# Varying the interface of a minibinder against a DUF4265 protein

The target was a DUF4265 domain-containing protein from Actinomycetes, possibly a single domain of the full protein.

Target sequence: MSVRYLYTTLNSGRVIADTDTFLSEGKQQWPDCRTISVASADREVDVEILTPPDGASTIISHFRDGRLISVGGADFEEAADIAVWVRSLNPDPNLMLWFTTNSFDGHTVLTPGITAQEVIDQWVDHREHDPFVEYPEYLS

Starting minibinder, 68 residues: PDEVIKGLKWVISLFEKGTPSSIAYAKFLYNILKKIARYQMENGEFTEEERKEVLSLMKQVEELIAQS

Backbone model:
Amino acid sequence: MSVRYLYTTLNSGRVIADTDTFLSEGKQQWPDCRTISVASADREVDVEILTPPDGASTIISHFRDGRLISVGGADFEEAADIAVWVRSLNPDPNLMLWFTTNSFDGHTVLTPGITAQEVIDQWVDHREHDPFVEYPEYLS
Amino acid sequence: PDEVIKGLKWVISLFEKGTPSSIAYAKFLYNILKKIARYQMENGEFTEEERKEVLSLMKQVEELIAQS
């Protein structure tokens, strides 16, 4: 799988989840998961959750500053299901949270209570839309 | 692994466009891509050719940021 899905805040000063929240909520969501803690403070990722699909694991990586989560080994529909969970980690209605990819070819804004179908249906193709025009206060 | 390369090339193209808005967007995107690229290098997710290209692209972006 060459596509990596990203979940990131656009708000300065807000986080998606701290490390402990990410881990505890992740274990509740995927009770049979494996977790990997990265002890070295110079590494970008501090905790990973490995969900065990048959044959291959989806890897959900928490970045140490709490402002970025990445997913490898998932398709778009699986990444959208994970987006619903990621949005649930922080109920603050003022959190601006994007679901996107490494190539930034599109995004969905993850609003409180968004469903997986809405994540998919609200995907904005950046080849057709300029995201800076839509969110200028977070980019300037 | 080639998705971050596409992302970094997109960032450079936004700097080349050169408007204040495209530069602001490029800086935002690079902050995210820098973290992802470092993670992927640490985990050995790039071929040697990809690693070299990613490092070269990141250096180019860093120079563009310094000039902006």

The site combined a hydrophobic surface, including target L6, F63, L68, F104, F132 and L139, with charged residues such as target R4, E44, E48 and D65. The binder met it mainly through helix 2. All structures and binding effects described here were computed, not measured.

Each mutant was made from the current lead, the best design up to that point. Its edits were carried forward only if it became the new lead.

## 1. G7Y+I36Y

Binder G7, in helix 1, grazed target N102 and S103, while I36, in helix 2, rested against target L6, F63 and L68. The predicted effect was negative, and the starting design remained the current lead.

Y7 hydrogen-bonded to the backbone of target S103. Y36 bonded to target R4 but left F63 and L68, and binder Y39 lost its hydrogen bonds. Tyrosine may have been too bulky at position 36, although neither edit was tested alone.

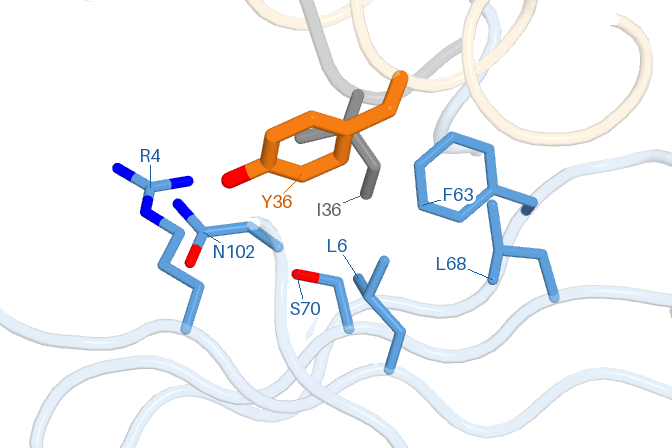
I36Y near target R4, L6, F63 and L68, with the old side chain gray, the new one orange and target residues blue. The close-ups each come from a single predicted structure, whose polar contacts are dashed; the text goes by what most predictions agree on, which may be fewer bonds.

## 2. L29F

Binder L29, in helix 2, lay against target F104. With phenylalanine there, computed binding went up, and this mutant became the current lead.

The ring kept target F104 and also reached W98 and F132, while binder Y25 gained a hydrogen bond to the backbone of target Y135. The larger side chain probably filled this aromatic patch better than leucine had.

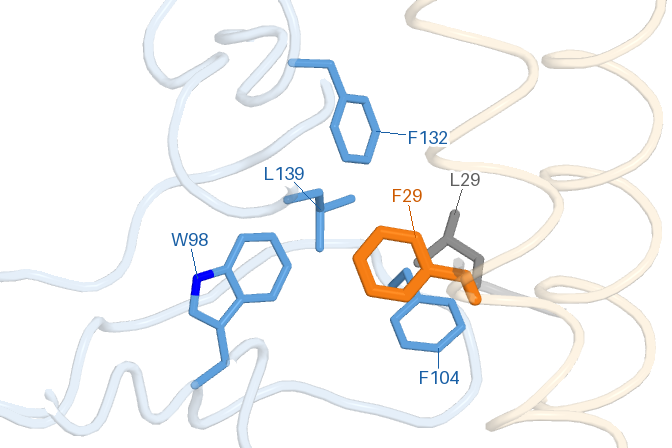
L29F among target W98, F104, F132 and L139.

## 3. Y25R+Y39R

Both binder tyrosines sat in helix 2. Y25 touched target F132 and L139, while Y39 contacted target R4, V45 and F63 and hydrogen-bonded to E48 and S61. Computed binding went down.

R25 formed a salt bridge with target D130, and R39 with target E48, but they gave up target L139 and S61, respectively, among other contacts. The new charge pairs apparently could not replace what the rings had supplied.

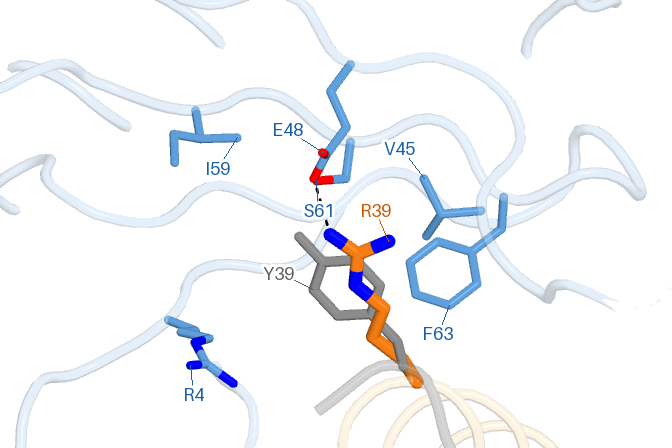
Y39R beside target V45, E48, S61 and F63.

## 4. Y25L

Binder Y25 leaned on target F132 and L139 and bonded to the backbone of target Y135. The predicted effect of leucine was neutral, so the current lead stood.

L25 kept the hydrophobic contacts without the hydrogen bond. This suggested that covering the nonpolar surface mattered more here than the hydroxyl group did.

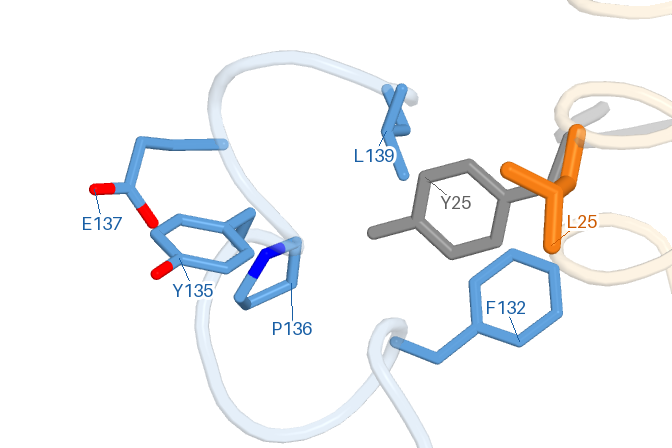
Y25L beside target F132, Y135 and L139.

## 5. I32T+I36R

These binder isoleucines lay a turn apart in helix 2, I32 against target T8, L68 and F104, and I36 against target R4, L6, F63 and L68. Computed binding went down sharply.

T32 retained only target L68. R36 hydrogen-bonded to target S70 and N102 but brought its positive charge close to target R4. Repulsion and lost hydrophobic contact probably both contributed.

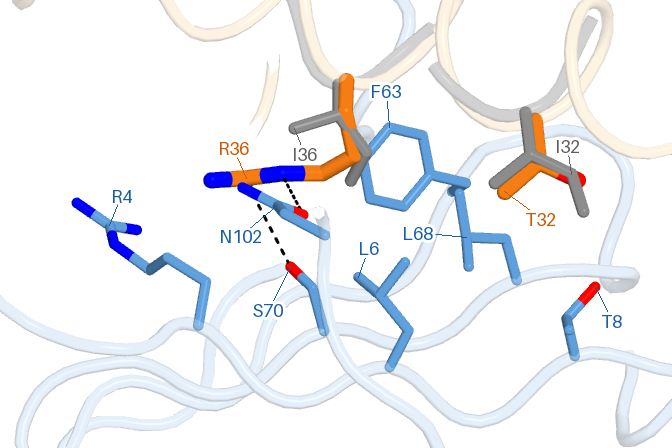
I32T+I36R with target R4, L6, T8, F63 and L68.

## 6. D2S+F28Y

Binder D2, in the opening loop, only brushed target M1, and F28, in helix 2, sat against target L10 and L139. Computed binding was essentially unchanged.

S2 had no lasting contact. Y28 left target L139 but hydrogen-bonded to target R67 and the backbone of T9, perhaps an even exchange of nonpolar for polar contact.

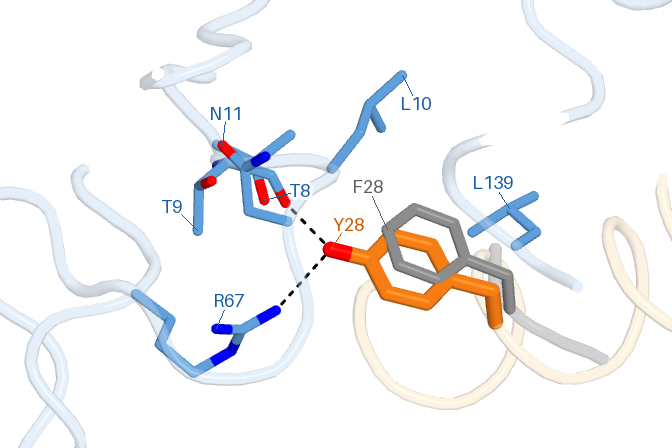
F28Y near target T9, L10, R67 and L139.

## 7. W10I+Y25I

Binder W10, in helix 1, touched target F104 and F132, and Y25 covered target F132 and L139. Together the edits had a neutral predicted effect.

I10 hardly reached the target, whereas I25 preserved the tyrosine's hydrophobic contacts. The tryptophan seemed dispensable in this setting, despite its size.

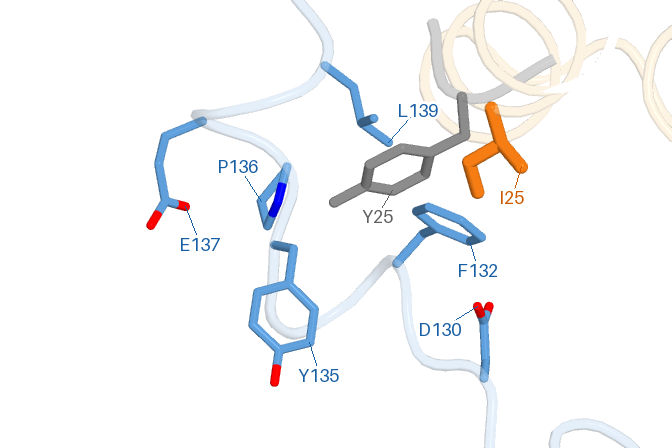
Y25I near target F132, Y135 and L139.

## 8. K35M

Binder K35, in helix 2, ran along target E44, F63 and L68 and formed a salt bridge with target D65. Computed binding held steady.

Methionine lost the salt bridge but kept the other contacts. Much of lysine's contribution may therefore have come from its long, flexible carbon chain, which methionine resembles.

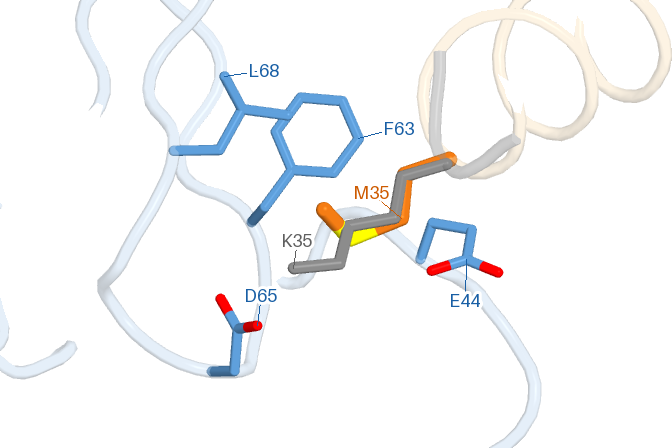
K35M with target E44, F63, D65 and L68.

## 9. D2Y+Y39G

Binder D2 lay at the fringe near target M1, while Y39 was engaged with target R4, V45, E48, S61 and F63. The predicted effect was strongly negative.

Neither new residue held a stable contact. Since position 2 had already tolerated serine, removing Y39 was the likelier cause. Glycine offers neither a ring nor a hydroxyl, and it also tends to destabilize helices.

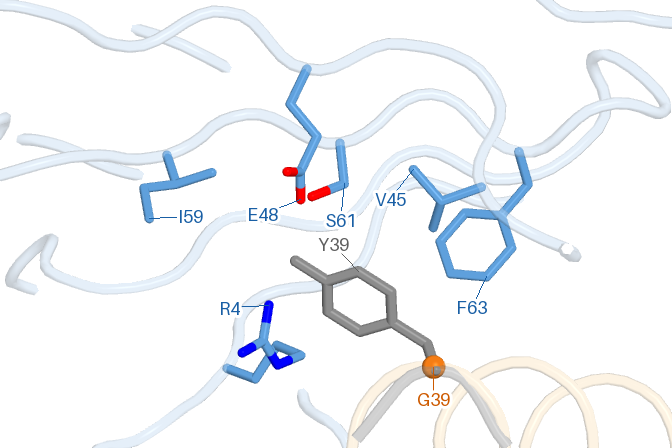
Y39G facing target R4, V45, E48, S61 and F63.

## 10. D2V+S21D

Binder D2 skimmed target M1, and S21, in helix 2, skimmed target F132. There was no appreciable change in computed binding.

V2 remained marginal, and D21 made no consistent contact. Both positions probably lay too far toward the edge for these edits to matter.

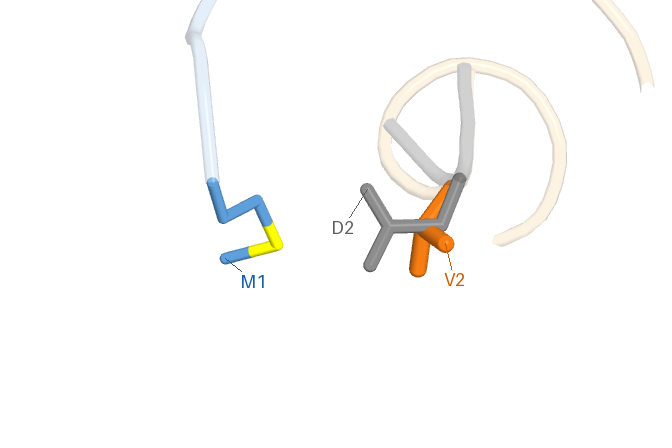
D2V next to target M1.

## 11. E45P

Binder E45, in the loop after helix 2, formed a salt bridge with target R4. Proline sent computed binding down.

P45 had no stable partner, and binder E3, K6 and L33 lost interactions with target S103 or N102. The missing charge pair may have contributed, as may proline's restriction of the loop backbone.

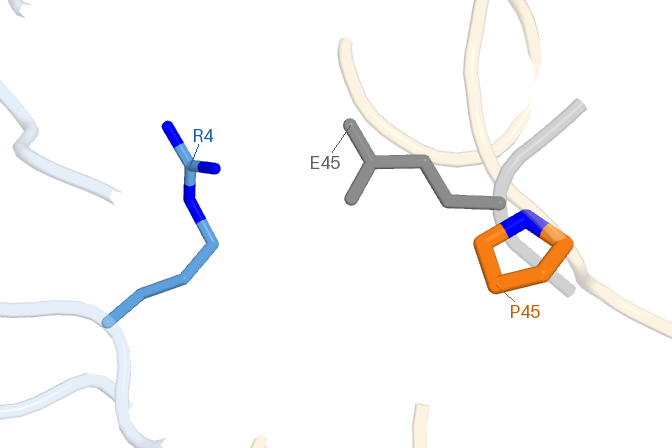
E45P next to target R4.

## 12. E3P+I32V

Binder E3, at the start of helix 1, touched target V3 and N102 and hydrogen-bonded to S103. Binder I32 met target T8, L68 and F104. The predicted effect was positive, and both edits joined L29F in the current lead.

P3 rested on target M1, while V32 kept target L68 and F104. Proline often suits the first turn of a helix, and valine, unlike the similarly sized threonine, kept position 32 nonpolar. Either could have helped, but the contacts alone did not explain the gain.

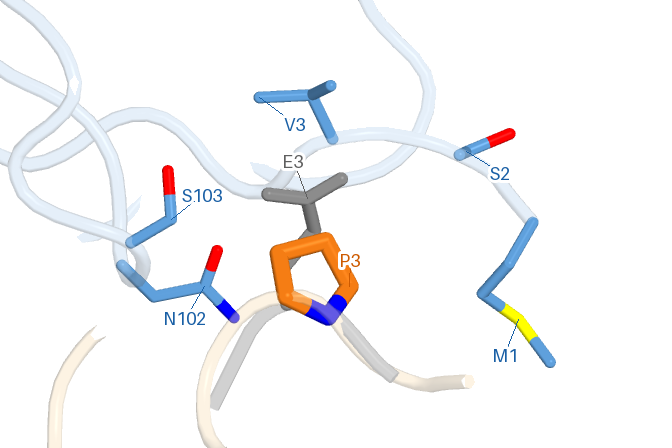
E3P near target M1, V3, N102 and S103.

## 13. V4S+Q40N

Binder V4, in helix 1, scarcely met target N102, to which binder Q40, in helix 2, was hydrogen-bonded. Computed binding stayed level.

The shorter N40 lost that bond while S4 gained one to the same residue, a possible compensation. Binder E45 also lost its salt bridge, hinting that the cost of E45P had involved more than charge.

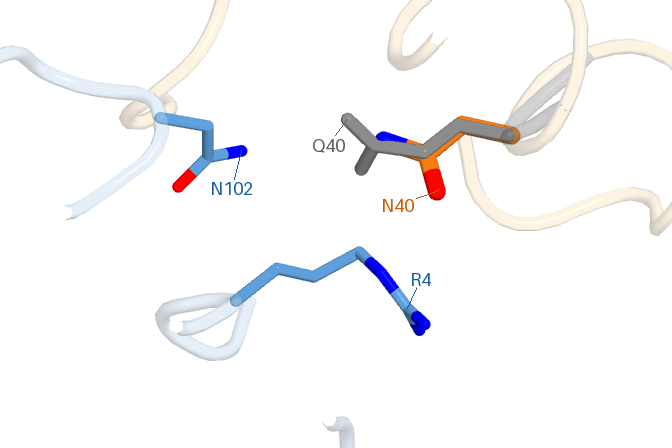
Q40N with target R4 and N102.

## 14. Y25I+K35L

Binder Y25 contacted target F132, Y135 and L139, and K35 contacted target E44, F63, D65 and L68. Computed binding went down steeply.

Both replacements kept the nonpolar contacts but lost the polar ones, to target Y135 and D65. Each loss had been tolerated separately, so the contacts did not readily explain the drop. Branched leucine may have fitted position 35 less well than methionine, or the losses may have cost more together in this lead.

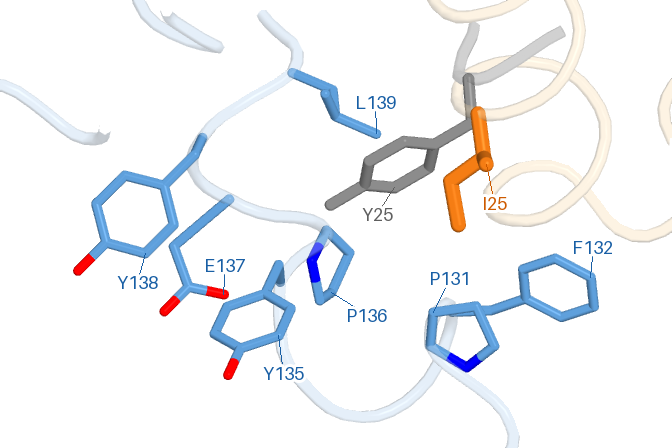
Y25I among target P131, F132, Y135 and L139.

## 15. F29M+I36V

Binder F29 nestled among target W98, F104 and F132, and I36 touched target R4, L6, F63 and L68. Computed binding went up, making this mutant the current lead, with E3P and I32V retained.

M29 kept only target F104, and V36 only target L6. Elsewhere, binder D2, W10 and S22 gained contacts with target N102, H126 and F132, respectively. Smaller side chains may have let the binder settle differently, although neither edit could be credited alone.

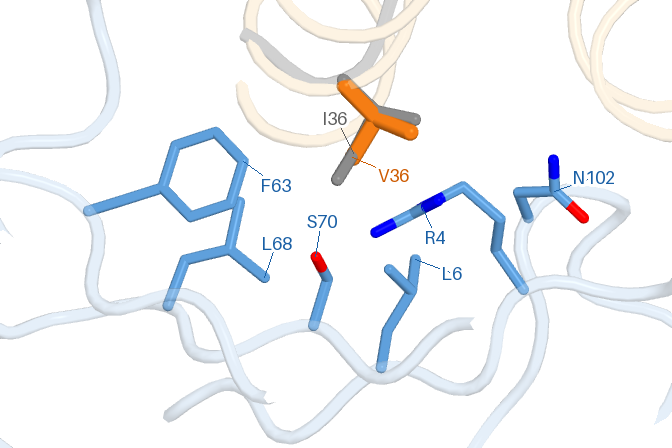
I36V near target R4, L6, F63 and L68.

## 16. S22W+F28N

In helix 2, binder S22 touched target F132, and F28 lay across target L10, F104 and L139. The pair had a negative predicted effect.

W22 reached target D130 and F132, but N28 kept only a faint contact with target L10. Exchanging a broad hydrophobic ring for a small amide plausibly did the harm, though bulk at position 22 may have added to it.

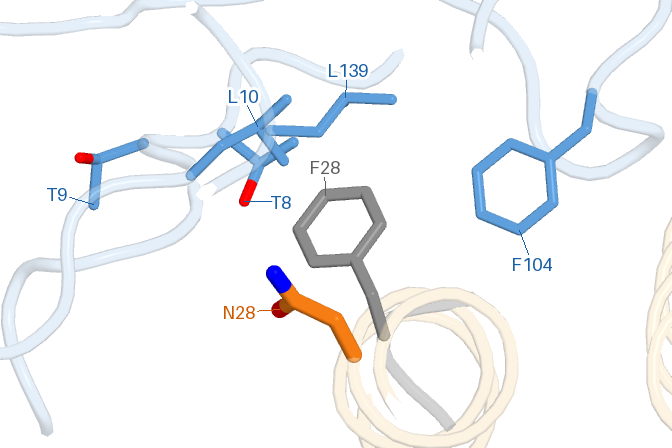
F28N facing target L10, F104 and L139.

## 17. P1M+Y25F

Binder P1, at the chain's tip, grazed target M1, and Y25 now lay against target W98, P131, F132 and L139. The predicted effect was neutral.

The new methionine remained peripheral, and F25 kept all the tyrosine's partners. Once again, the hydroxyl at position 25 appeared unnecessary.

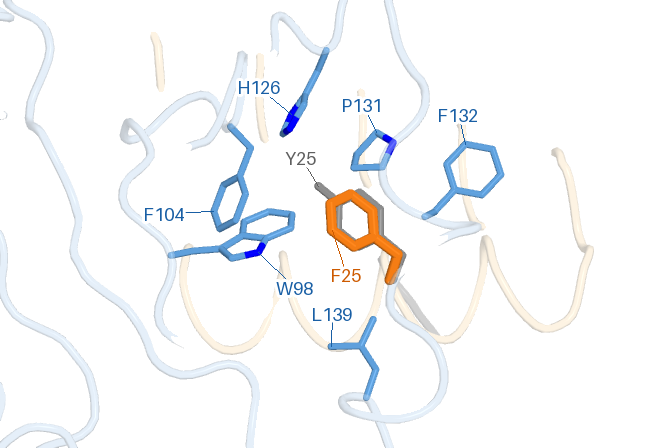
Y25F among target W98, P131, F132 and L139.

## 18. L14I+S22L

Binder L14, in helix 1, and S22, in helix 2, both touched target F132. With these edits, computed binding went down.

L22 kept that contact, but I14 lost it, and binder W10 shifted from target H126 to F104 and F132. Altered branching at position 14 or crowding at position 22 may have disturbed the fit.

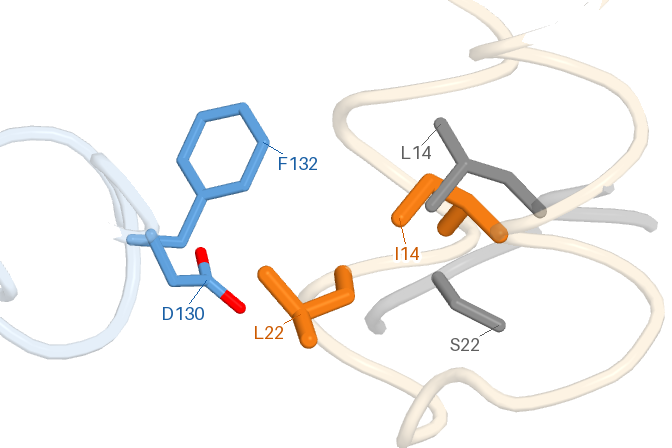
L14I+S22L beside target D130 and F132.

## The best design and what the predictions favored

Mutant 15 was the best overall, with computed binding far above that of the start. Its net edits were E3P+L29M+I32V+I36V, and its interface was predicted with confidence.

Final sequence: PDPVIKGLKWVISLFEKGTPSSIAYAKFMYNVLKKVARYQMENGEFTEEERKEVLSLMKQVEELIAQS

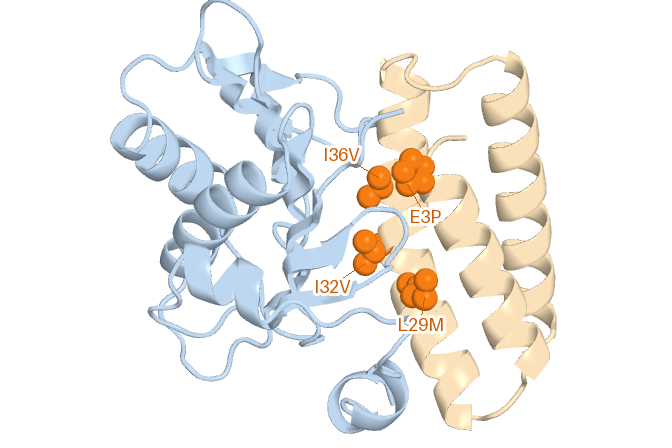
The whole final complex, with the target pale blue, the binder pale orange and side chains that differ from the start as orange spheres.

The predictions favored an interface carried by a hydrophobic face of binder helix 2. Modest nonpolar side chains suited its middle: M29 against target F104, V32 against target T8, L68 and F104, and V36 against target L6. These arrived in paired edits, as did binder P3, so their individual shares remained uncertain. Binder position 25 accepted several sizeable hydrophobic residues over target F132 and L139, and position 28 accepted phenylalanine or tyrosine beside target L10.

Toward the charged end of the site, the predictions favored tyrosine at binder position 39, with its ring against target V45 and F63 and hydrogen bonds to target E48 and S61. They also favored a long, unbranched side chain at position 35 and glutamate over proline at position 45.

The changes to avoid, judged mostly from paired edits, were bulky or positive residues at binder position 36, small polar ones at 28 or 32, large ones at 22, Y25I combined with K35L, and removal of Y39. New hydrogen bonds and salt bridges did not raise computed binding when polar or charged side chains gained them at the expense of hydrophobic fit.